The target was a phasin domain-containing protein from Methylocystaceae.

Target sequence: MNPNISGFPMTADAQFATLDQVDGNRAPNPFSSTKPLVSPVSGLANDYLNLFNELVMMLEQLPHMPELIDDLLVWRPVTYKEYFERSQLPGRHSALAAYDRVSPDFKRRFEAYVAELDTIAVAAVASVRLQYRTGSPQNIDRLAGTCARAGEKMRAILNKASRLVNYARLSDD

Starting minibinder sequence: METETIDELLDASGKSKAGLEFFLEFLKLKRENPNPVHLRIYQPSEDEFVAGFLYEENGKKKEKKVIFRKKK

Modelled complex:
């Protein structure tokens, strides 16, 4: 049987390990120098999208985990170049150089997705801040609705951005 | 196999105790680390993806990762 349909529910059999670089040679290492940072088809690094994935995770969990509030409220937009300039990822210099050479059509599309993500994210953070700072949230359903709507919108855009980066798909589908 | 399956990662992290604990530890390290902490995601097989992060502790480079497996 070949389960080739995406979207199956996942339950993790997580292995939680701390590895130094020497010990990591025996297992898949997402930070190995043999795993390129920049997509050869787009010239973009998908890792940048994790800036937004972090916020989506927090938005989706906040109604059930109020302790995330301080981590959520410090989230801020960061430009692609700033993200890699401040990075310690192997290949960050290659990502910066490649960005200057991304085709204008890919760059325009990518920056449009980022602008949409920035807009939704900033509004979501501001809305959550207001609900917490001007009074304790008395209506958890309203907070959950705010978080769910923002997360859903951001997921849709993140999927399109990821397809652009990984497969050079210019489609909005 | 590298992945673009952001939805699957987000769902697994939110629906898995281990995935959520990994994410919470990532956030904790970000708060406590003067250097940036980075998250990477890839899918080594159709049924499995890895989320990992790189950080520095006491001058030593360290990595943590979580492997998520699909159930049928």

Every structure and effect described here was predicted computationally, and none was measured in the laboratory.

The K30I mutant gave a large predicted loss against the starting design, which was the first baseline. K30, in the binder's second helix, had formed a salt bridge with target E54. Isoleucine cannot pair with a carboxylate, which may explain the loss, although the mutant could not be placed reliably on the target.

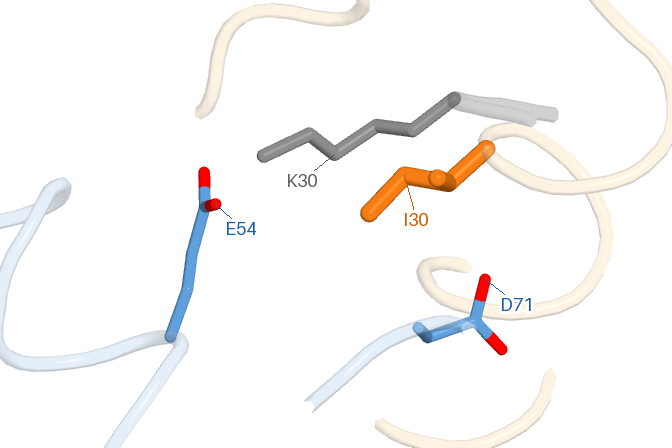
K30I near target E54 and D71, with the old side chain in gray, the new one in orange and target residues in blue. These views use one predicted model apiece and draw its polar contacts as dashes; the discussion ignores those that don't recur across predictions.

R40K produced a predicted loss. In the binder's first strand, R40 had formed a salt bridge with target D47, hydrogen-bonded to the backbone of P30, K35 and P36, and rested against F31 and L89. Lysine keeps the charge but lacks the broad guanidinium group that probably organized this network. The mutant's binding geometry was uncertain.

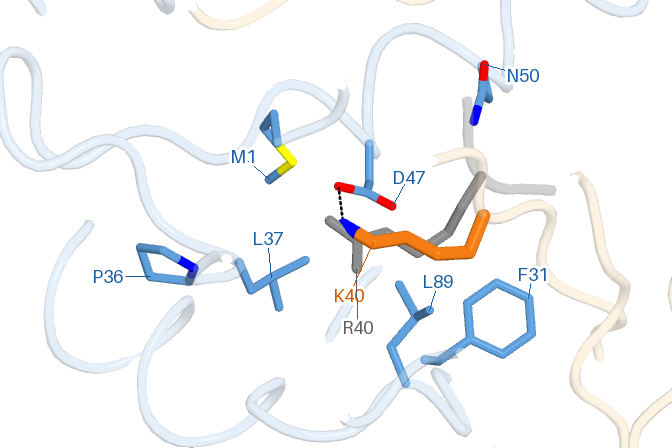
R40K with target F31, P36, L37, D47, N50 and L89.

For K70M, the prediction was a loss. K70, in the binder's C-terminal loop, had no consistent partner, whereas methionine lay against target F8 and P9. The binder also moved, breaking the bonds from its D7 to target R155 and N159 and separating its S13 from target M57. The new hydrophobic contact apparently did not compensate.

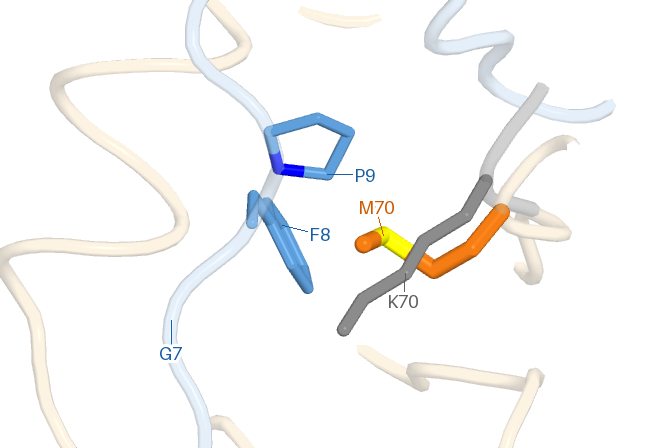
K70M beside target G7, F8 and P9, with the old binder superposed on the new pose.

I6T yielded a predicted gain and became the baseline. In the binder's first helix, I6 had leaned on target N53. Threonine instead met target L158 and N159, hydrogen-bonding to the L158 backbone and, through its own backbone, to N159. As the binder shifted, its E2 reached target Y167, while H38 and R40 gave up some backbone hydrogen bonds. A small hydroxyl-bearing side chain seemed to suit this partly polar surface.

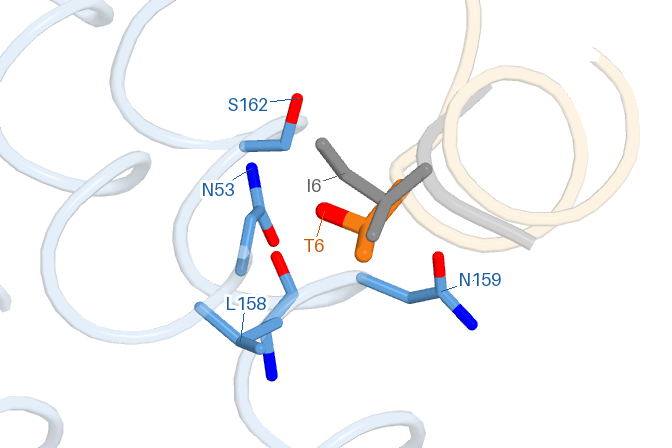
I6T with target N53, L158, N159 and S162.

K65Q left the prediction essentially unchanged and was not kept. Binder K65, in the third strand, only grazed target L19, D20 and Q21, and glutamine made similarly faint contact around A17, L19 and P28 to P30. Hydrogen bonds appeared elsewhere, including one from binder E63 to target N29, without net benefit.

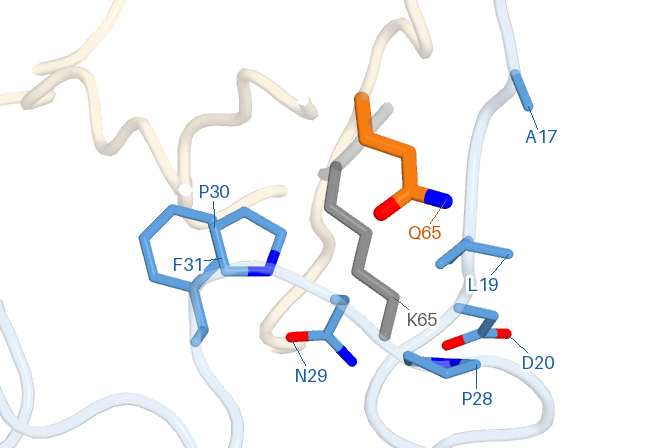
K65Q with target A17, L19, D20 and P28 through F31.

A predicted loss followed R40Q. Glutamine hydrogen-bonded to target D47 and touched F31 and L89, but the salt bridge and the bonds to the K35 and P36 backbone were gone, and the binder shifted. Together with R40K, this suggested that the site needed both the charge of arginine and its capacity to donate several hydrogen bonds.

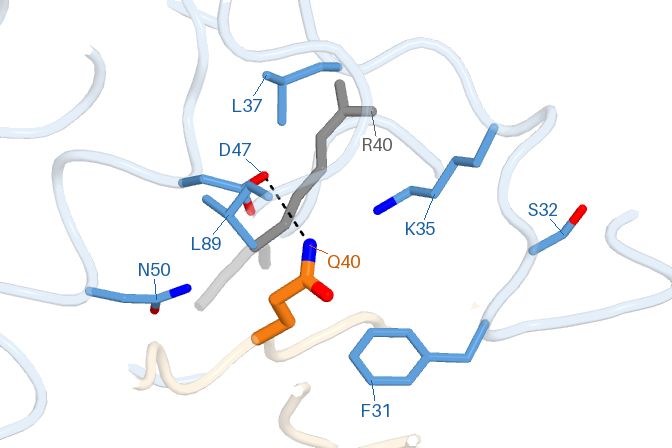
R40Q with target F31, K35, L37, D47, N50 and L89.

S16F resulted in a predicted loss. Serine, in the loop between the binder's helices, had no stable target contact. Phenylalanine reached target Q61, but in the altered pose binder E2, T6 and D7 lost interactions with target Y167, L158 and R155, respectively. Accommodating the ring may have pulled the first helix out of place.

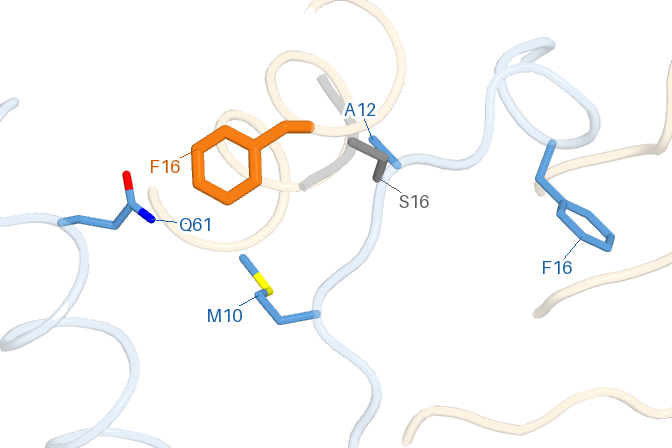
S16F with target M10, A12, F16 and Q61.

R69K was predicted to be neutral and was not adopted. Arginine in the binder's third strand had brushed target Q15, F16 and T18, and lysine barely reached T11. A charge-preserving replacement at such a peripheral position presumably had little to disturb.

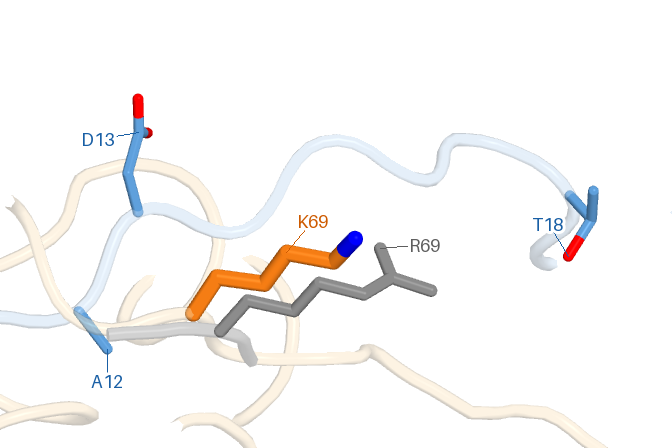
R69K near target A12, D13 and T18.

With K65M, the outcome was a predicted loss. Methionine settled against target L19 and P30, making firmer contact than the binder's lysine had, and the pose changed. Since glutamine was tolerated, this position may prefer a polar side chain, but the contacts gave no clear cause.

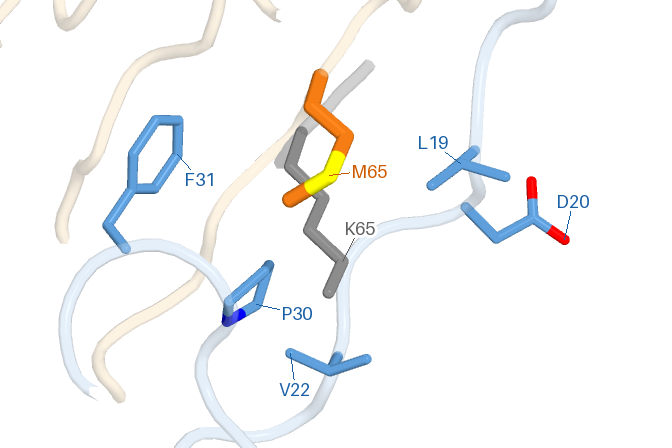
K65M with target L19, D20, V22, P30 and F31.

V50I led to a predicted loss. Neither side chain, in the binder's second strand, touched the target consistently. The binder nevertheless moved, with R40 losing its hydrogen bond to the target K35 backbone and H38 gaining one to that of Q88. Any effect of the extra bulk was probably indirect.

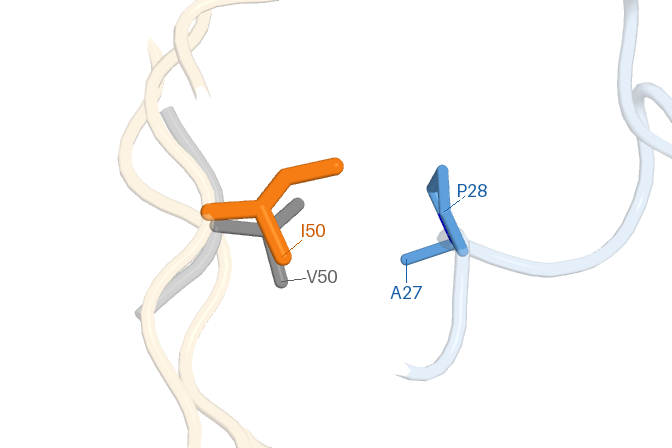
V50I near target A27 and P28, with the old binder superposed on the new pose.

The predicted loss from F26V was large. F26, in the binder's second helix, had lain against target E54, which the shorter valine scarcely reached. Binder D7 and R40 also lost hydrogen bonds, and H38 moved from target Y83 toward Q88. The ring may have both supported the binder's fold and shielded the neighboring salt bridge between binder K30 and target E54.

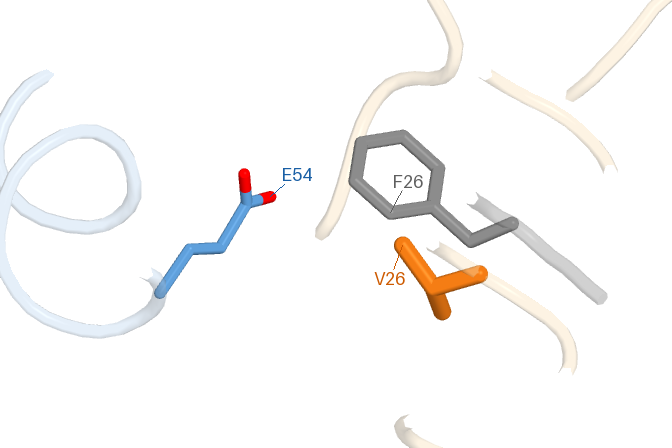
F26V beside target E54.

H38Q brought a predicted gain and was carried forward, making I6T+H38Q the baseline. Histidine, in the loop before the binder's first strand, had rested on target Y83, S87 and L89. Glutamine stayed against Y83 and S87 and added hydrogen bonds to S87 and the Y83 backbone. Its flexible amide probably fitted these polar groups better than the ring, although binder E2 left target Y167 as the pose adjusted.

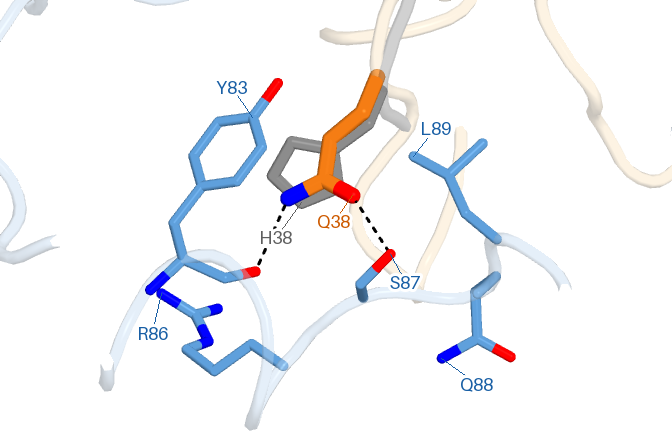
H38Q with target Y83 and R86 through L89.

For D7N, a gain was predicted, and the baseline became I6T+D7N+H38Q. Aspartate in the binder's first helix had formed a salt bridge with target R155 and a hydrogen bond with N159; asparagine kept only the latter. In the shifted pose, binder E2 regained target Y167 and paired with R169, and binder L54 met target P90. The benefit may have come from this repositioning, with binder D11 still available to pair with R155.

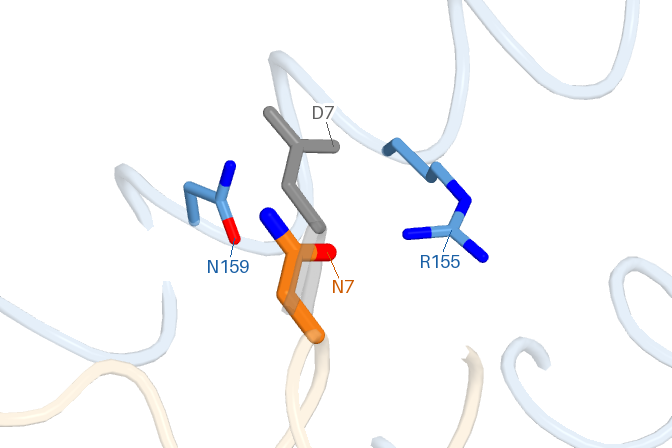
D7N with target R155 and N159.

L54E incurred a predicted loss. Leucine in the binder's second strand had covered target F31 and P90, whereas glutamate only skimmed S32. The binder moved, and its R40 and I41 lost hydrogen bonds to target P36 and D47, respectively. A carboxylate was probably a poor match for this nonpolar patch.

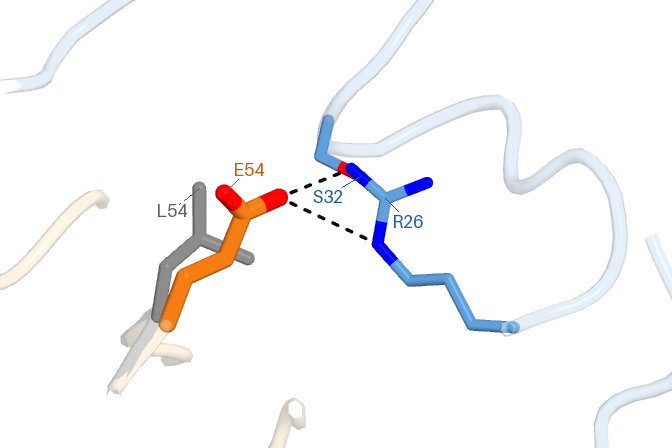
L54E near target R26 and S32, with the old binder superposed on the new pose.

L24K made no appreciable predicted difference, so the baseline stood. Both side chains, in the binder's second helix, lay against target M65, despite a change in pose. The aliphatic stem of lysine could plausibly stand in for leucine while leaving its charge in solvent.

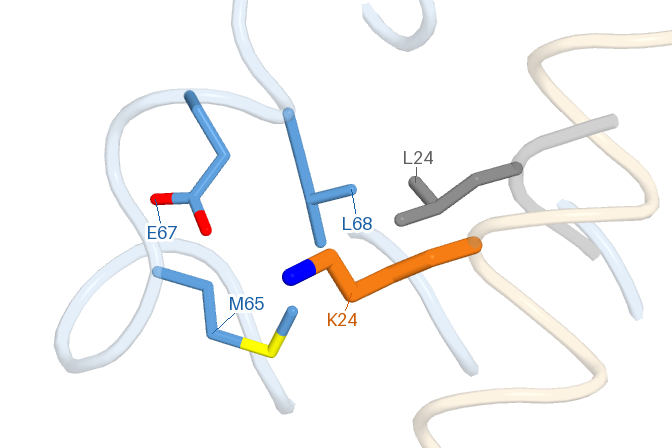
L24K with target M65, E67 and L68.

T3P caused a large predicted loss. Near the binder's N terminus, T3 had hydrogen-bonded to target Y167 through both side chain and backbone. Proline, with neither a hydroxyl nor a backbone NH, hardly touched it. The binder shifted, and its E2, N35 and Q38 lost interactions with target R169, Q88 and the Y83 backbone, respectively, suggesting that T3 helped anchor the whole pose.

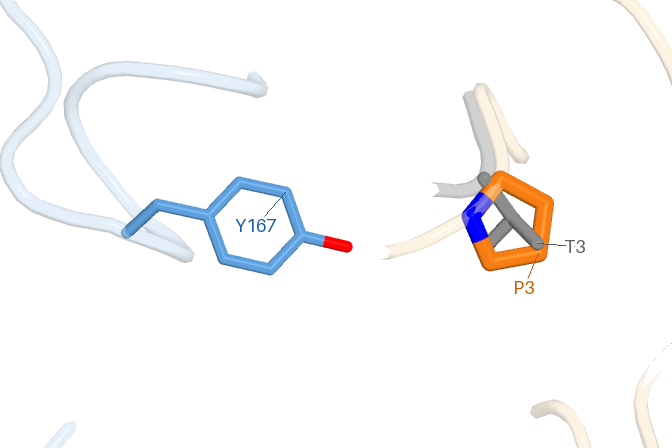
T3P beside target Y167.

No real change was predicted for I41V, which was not retained. This residue in the binder's first strand bonded to target D47 through its backbone, as valine also did, which probably explains the tolerance. The pose moved and binder V50 left target P28 without evident cost.

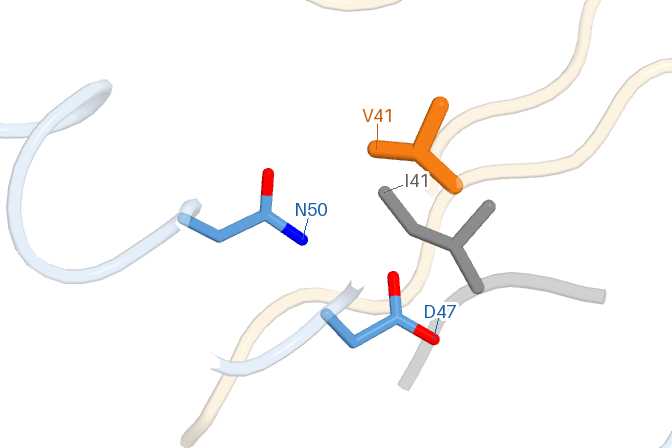
I41V with target D47 and N50.

K30W came with a large predicted loss. Tryptophan could not reproduce the salt bridge from binder K30 to target E54, and no dependable binding geometry emerged. Similar losses with two hydrophobic residues of very different shape pointed to the missing charge as the likely cause.

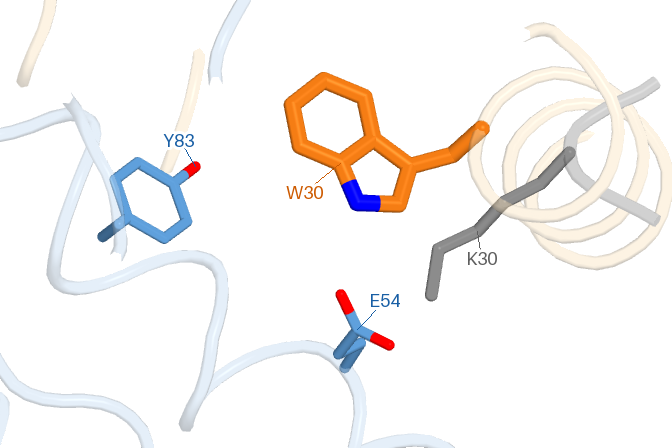
K30W near target E54 and Y83.

The best design was I6T+D7N+H38Q, which showed a large predicted gain over the start and a confidently modelled interface.

Final sequence: METETTNELLDASGKSKAGLEFFLEFLKLKRENPNPVQLRIYQPSEDEFVAGFLYEENGKKKEKKVIFRKKK

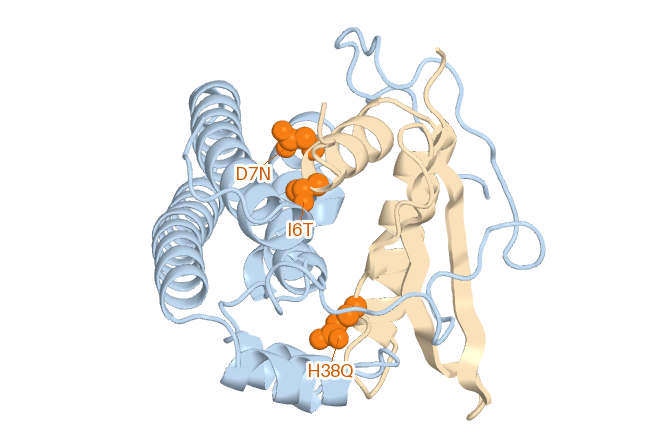
The final complex, with the target in pale blue, the binder in pale orange and the side chains that differ from the start as orange spheres.

Overall, the predictions favored a binder that met this target with specific polar anchors around a hydrophobic center. Target E54 called for lysine at binder position 30 and a large ring at position 26. Target D47 and the backbone around K35 and P36 called for arginine at position 40, where neither lysine nor glutamine sufficed. Threonine at position 3 suited target Y167, threonine at 6 and asparagine at 7 suited L158 and N159, and glutamine at 38 suited Y83 and S87. Nonpolar contact came from binder L54 on target F31 and P90, and from binder L10, L20, F23 and L27 around target M57, M58 and M65, although those helical residues were never varied.

Binder positions 24, 41 and 69 tolerated the replacements tried, and position 65 accepted glutamine. The predictions disfavored removing the charge at 30, shrinking 26, placing proline at 3 or placing an acid at 54. They also disfavored added hydrophobic character at 16, 50, 65 and 70, which in each case moved the binder and brought a predicted loss even where it created new contacts.